The target is a DUF4174 domain-containing protein from Haliscomenobacter sp., possibly just one domain of it, and the binder is a 66-residue minibinder. All structures and outcomes here are computed, and none has been measured.

Target sequence: MHMLHYNRSSSFHFIYFIALGVLGSSTLFAQQLDPYRWKNRVLLIFAPDLPDNRLVDQLSLLDAERAGLADRDLKVLVLTPKGNIEFSAADSRHLYEVYKVGKETFMVILIGKDGTAKLRTKQPIAPAVLFDTIDAMPMRQAEKKRK

Starting binder: DENEEEMTPFLIEYIKKYGDPDIVNGEGPELSIMKMILKVLAELRKRGKTRPTKEEAKETYEELKQ

The binder leans mainly on its third helix, where L31, M34, L38 and L41 cover a nonpolar patch of the target's L50, L55, L59, L62, V78 and I85. Around it, the binder's E4, E30, K35 and R45 form salt bridges with the target's K82, K75, D63 and D49 respectively, and its S32 hydrogen-bonds to target R66. From the first helix, I12 rests on target I85. Each step makes replacements in the parent, the best design so far, and is compared with it.

What happens with K35->Y and L38->F? The variant scores above the start and becomes the parent. Y35 gives up the lysine's salt bridge but lies against the target's L59, S60 and D63. F38 keeps the leucine's contacts with target L50, L55 and L59 and adds V78. The binder's T8 and A42 join the interface, while E4 and E30 lose their salt bridges. Broader nonpolar coverage may outweigh the lost charge pairs, though neither replacement is tested alone.

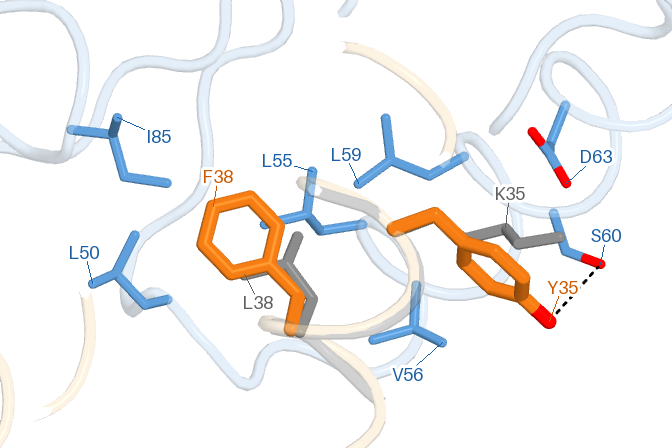
L38->F and K35->Y near target L50, L59 and D63, with the old binder laid onto the new pose, old side chains gray, new ones orange and target residues blue. Dashes in these pictures mark polar contacts in a single prediction; a bond that most other predictions lack is treated as absent in the text.

How do P9->V and M34->I fare? They score far below the parent, which stays. The binder's P9 has no lasting target contact, while M34 rests on target V78. The variant cannot be placed reliably, so its contacts are unknown. Isoleucine, branched close to the backbone, may fit less well than flexible methionine.

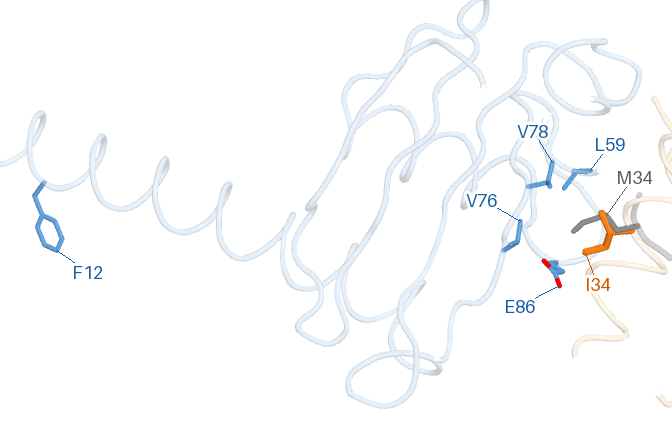
M34->I with target L59, V76, V78 and E86.

What about L41->F with R45->K? The result is far below the parent. There, L41 only grazes target P51, while R45 lies on P51 and pairs with target D49. Lysine keeps the charge but lacks arginine's reach and flat end, and phenylalanine adds bulk. With no dependable placement for the variant, either could be responsible.

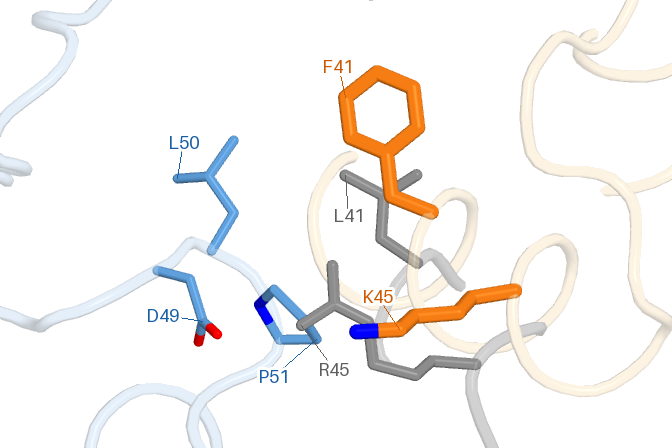
R45->K and L41->F beside target D49, L50 and P51.

Where do D1->N and Y35->A leave the design? It scores far below the parent, and its position on the target becomes uncertain. Asparagine lacks the charge with which D1 pairs with target K82. Alanine lacks the ring that covers target L59, S60 and D63, plausibly the greater loss.

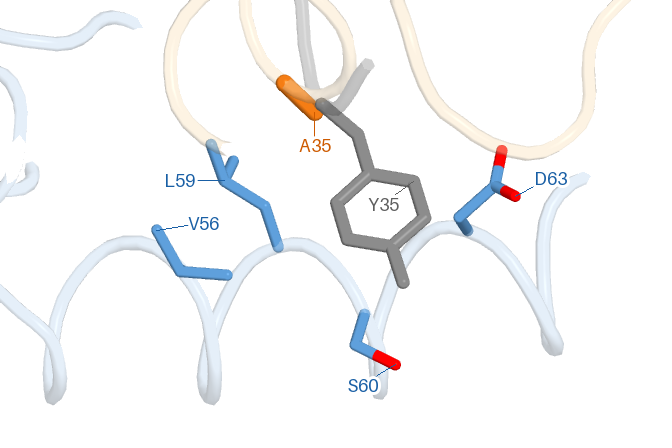
Y35->A near target L59, S60 and D63, with the variant laid onto the parent's pose.

And S32->R together with Y35->S? This step also scores far below the parent, with no trustworthy arrangement of the complex. The parent's S32 hydrogen-bonds to target D63 and R66, so an arginine could bring positive charge close to R66. Serine at 35 again removes the ring, which suggests that its size matters, although both losses of tyrosine come with another change.

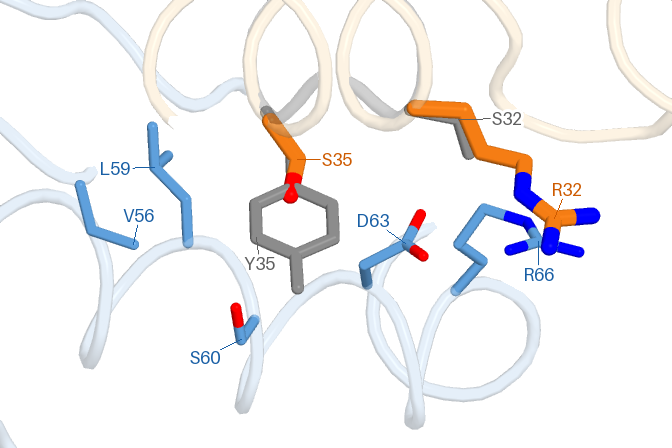
Y35->S and S32->R near target L59, S60, D63 and R66.

What comes of D1->S and E27->Y? The pair lands far below the parent. Serine cannot keep D1's salt bridge to target K82. The binder's E27, in a loop, touches target A70 and makes a backbone hydrogen bond with R66, which tyrosine could in principle keep. The variant finds no convincing placement, leaving the cause open.

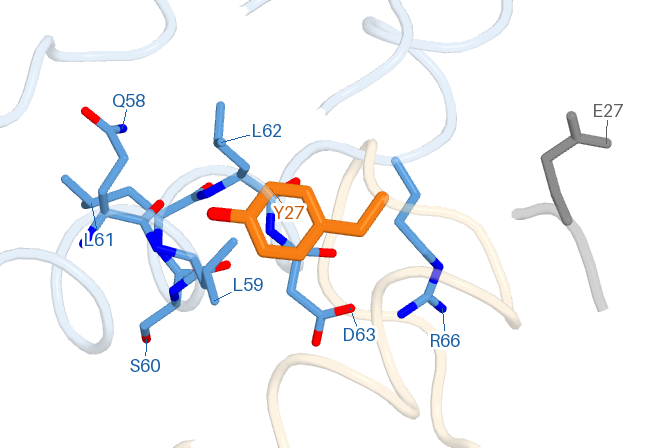
E27->Y near target L62, D63 and R66, with the variant laid onto the parent's pose.

How does the binder respond to E4->K and A42->M? It scores far below the parent and can no longer be positioned with confidence. The parent's E4 merely brushes target P51, and A42 sits against it. Methionine may crowd that spot, or the charge reversal may disturb the first helix.

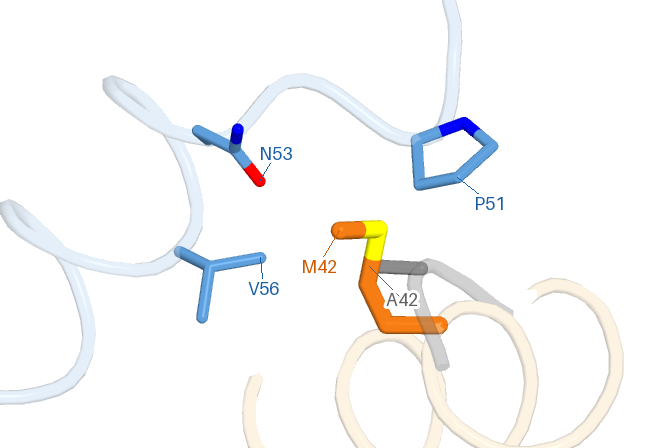
A42->M beside target P51, N53 and V56.

What do T8->I and F38->S do? Together they score far above the parent and are carried forward. S38 trades the ring's contacts with target L50, L55, L59 and V78 for a hydrogen bond to the backbone of L50. Where T8 rested on target I85, I8 only skims L50 and I85. The binder's M34 gains target E86, and L41 settles onto P51. A small side chain at 38 may let the helix seat better while satisfying a backbone polar group, but I8 could share the credit.

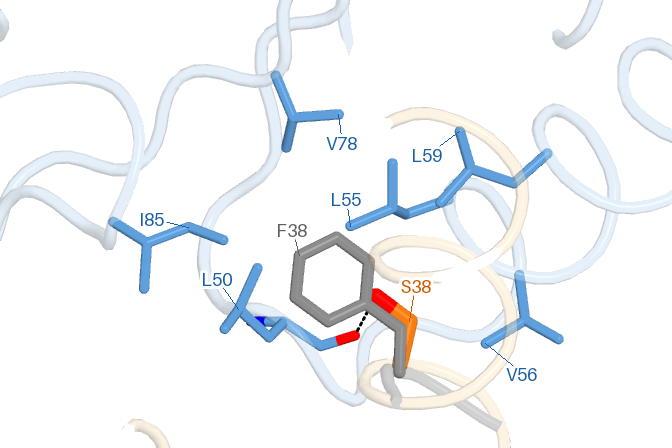
F38->S among target L50, L55, L59 and V78.

What is the effect of L31->A and R45->L? The design scores far below the new parent. Of L31's target partners, L62, D63 and V76, alanine retains only V76. L45 still lies on target P51 but cannot form the salt bridge to D49. The binder's S32 also loses its hydrogen bond to target R66, and M34 its contact with E86, suggesting a looser fit along the helix.

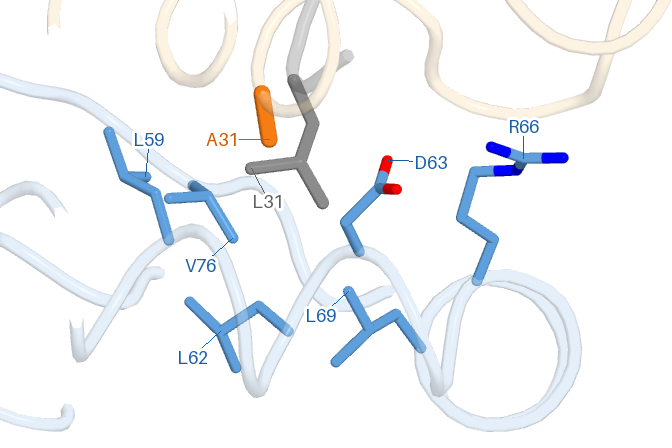
L31->A near target L62, D63, R66 and V76.

How does M34->F with L41->V compare? It falls far below the parent. F34 touches the same target residues as methionine, V78, I85 and E86, while the shorter V41 keeps target P51 but loses L50. That gap may contribute, as may a rigid ring at 34.

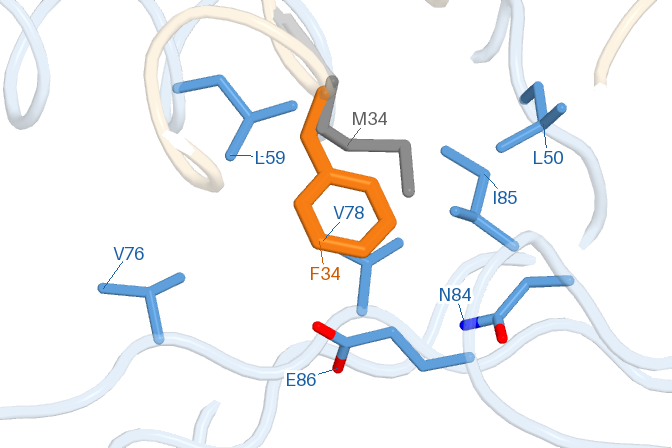
M34->F among target V78, I85 and E86.

What follows from D1->Q and M34->H? The variant scores below the parent. Q1 rests on target K82, which D1 now hardly reaches, and the binder's I8 gains firmer contact with target L50. H34 keeps target V78, I85 and E86. The contacts do not explain the drop, though a polar ring may suit this largely greasy spot less than methionine.

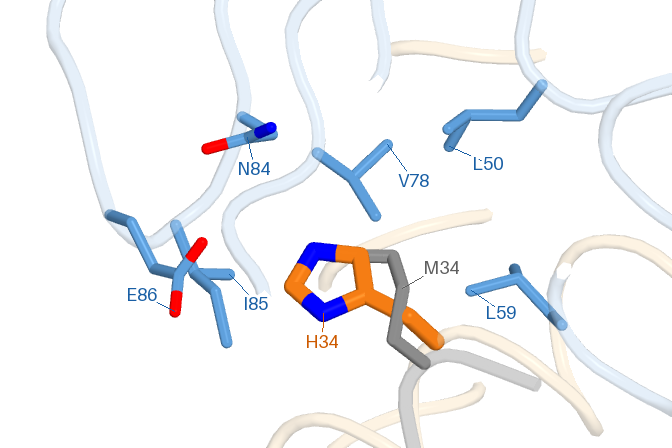
M34->H among target V78, I85 and E86.

Where does E30->K with L41->R stand? It scores far below the parent. K30, like the glutamate before it, only grazes target E86, so the opposite charges form no salt bridge. R41 holds target P51 but loses L50, as valine did, which points to the value of covering both.

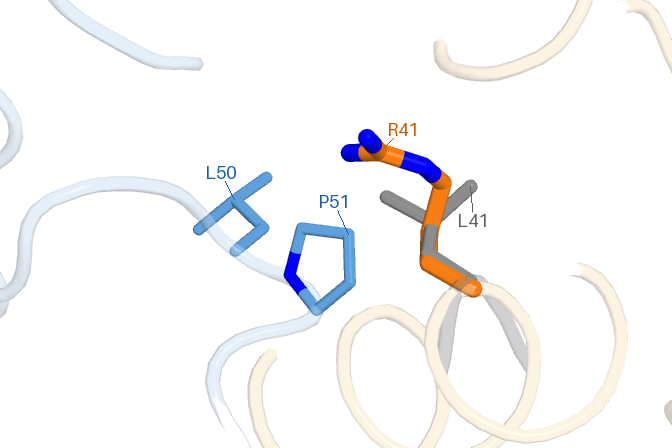
L41->R beside target L50 and P51.

What happens under L41->K and A42->F? This pair scores below the parent. K41 keeps both target L50 and P51, and F42 extends from P51 to the target's N53 and V56, while the binder's M34 loses target E86. More contact does not ensure a better design: the charge at 41 may be unwelcome beside nonpolar residues, or the ring may shift the helix.

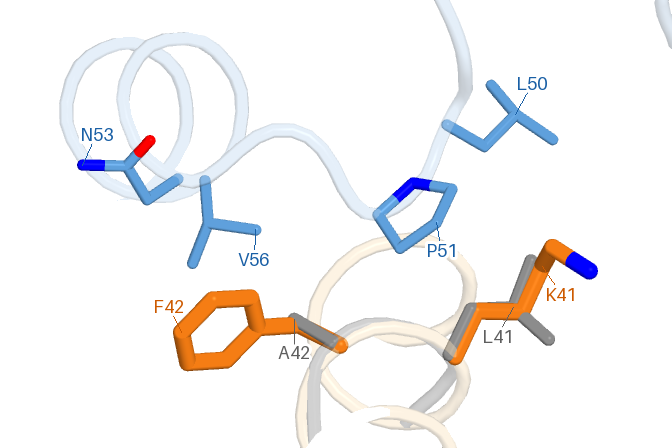
A42->F and L41->K near target L50, P51, N53 and V56.

How do E4->I and I12->F turn out? They score above the parent and are kept. I4 brushes target P51, where E4 had no lasting contact, and F12 takes over the isoleucine's place on target I85. The binder's E5 now lies against target D49 and hydrogen-bonds to the backbone of L50, although E2 comes near the like-charged D49. The gain may come from a better-seated first helix.

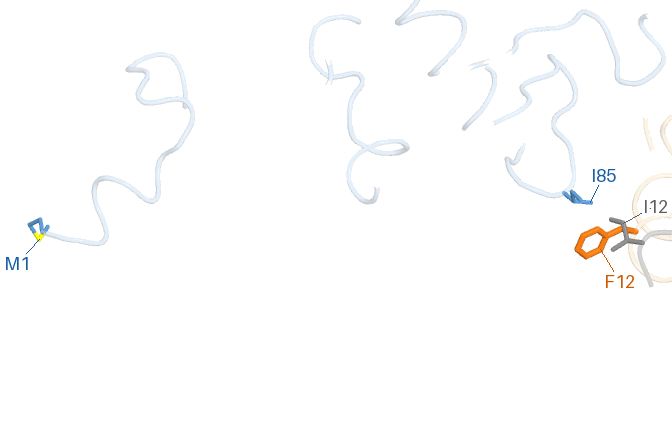
The binder's I12->F with target M1 and I85.

What about I4->P and E30->N? The design scores below the parent. The light touches of I4 on target P51 and E30 on target E86 both disappear. The binder's E5 also loses target D49 and its hydrogen bond to L50, and E2 leaves D49. Proline, which lacks a backbone NH, may reshape the start of the first helix.

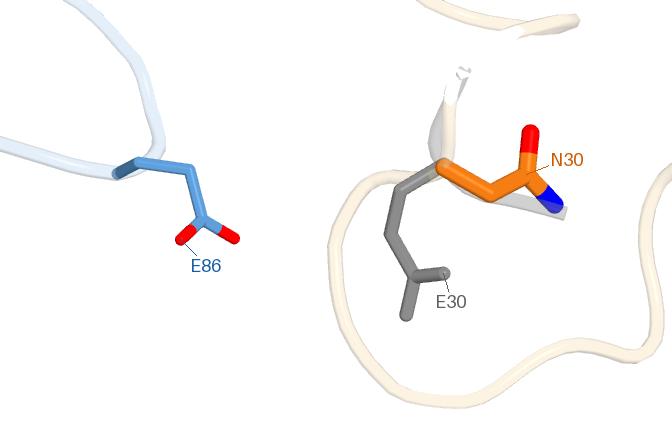
E30->N near target E86.

What does S32->R do alongside R45->L? The combination comes in below the parent. R32 exchanges serine's hydrogen bonds for a salt bridge to target D63, but sits near the positive target R66. L45 keeps target P51 and loses the bridge to D49. The binder's I8 gains target I85, while E2 and E5 lose their target contacts. The new charge pair apparently does not repay these costs.

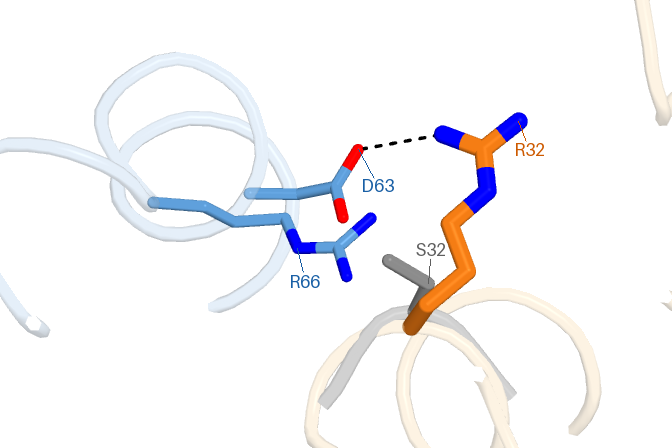
S32->R beside target D63 and R66.

And L31->A paired with I37->E? The variant scores far below the parent. A31 loses target L62 and D63 and scarcely reaches V76. I37 skims target L50 and I85, whereas E37 skims only L50 and brings charge near a nonpolar surface. The binder's S32 loses its bond to target R66, and M34 loses I85. Binder I23 gains target R66, and E30 presses against the like-charged target E86. Both steps with A31 drop steeply, suggesting that the leucine is an anchor.

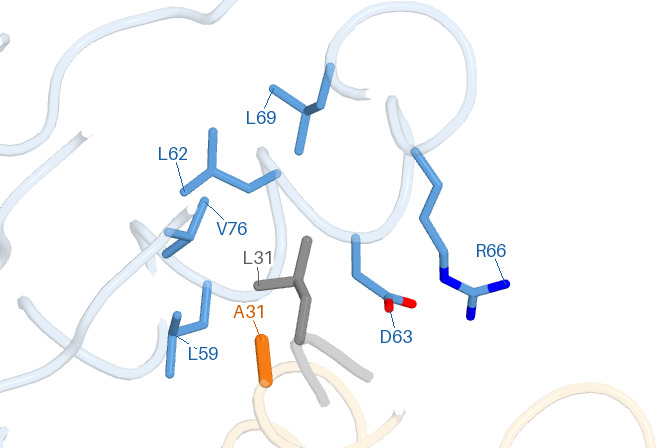
L31->A with target L62, D63, R66 and V76.

The best design overall comes from the step with E4->I and I12->F. It also carries T8->I, K35->Y and L38->S (by way of phenylalanine), scores far above the start and has a confidently predicted interface.

Final binder: DENIEEMIPFLFEYIKKYGDPDIVNGEGPELSIMYMISKVLAELRKRGKTRPTKEEAKETYEELKQ

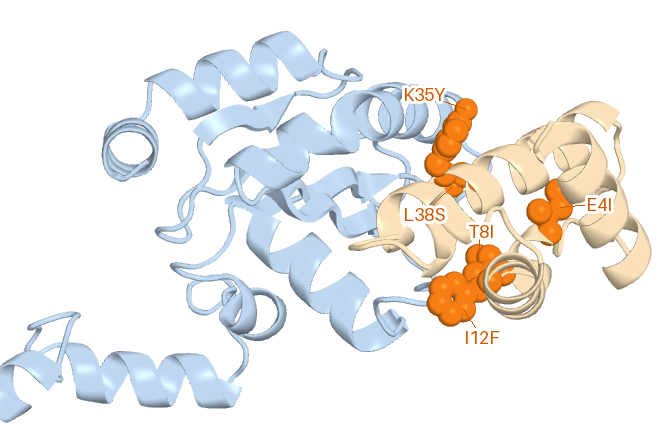
The final complex, with the target pale blue, the binder pale orange and side chains that differ from the start as orange spheres.

Since every step changes a pair of residues, preferences at single positions remain inferences. The predictions favor a third helix with nonpolar side chains of fitting shape: L31 on the target's L62 and V76, flexible M34 on its L50, V78 and I85, and L41 with small A42 at its P51. Y35 supplies a broad ring over target L59 and, in the final model, a hydrogen bond to S60. The favored polar anchors are small S32 at target D63 and R66, small S38 at the backbone of target L50, and R45 paired with target D49. The first helix adds I8 on target L50, F12 on target I85 and E5's hydrogen bond to the L50 backbone.

The predictions disfavor shrinking binder positions 31 or 35, putting branched or ring side chains at 34, and replacing L41 or R45. Designs with arginine at 32, bulk at 42, glutamate at 37 or proline at 4 also score lower. Extra bulk is no sure gain on this target, since the favored design has serine at 38, where a ring touched more of the surface.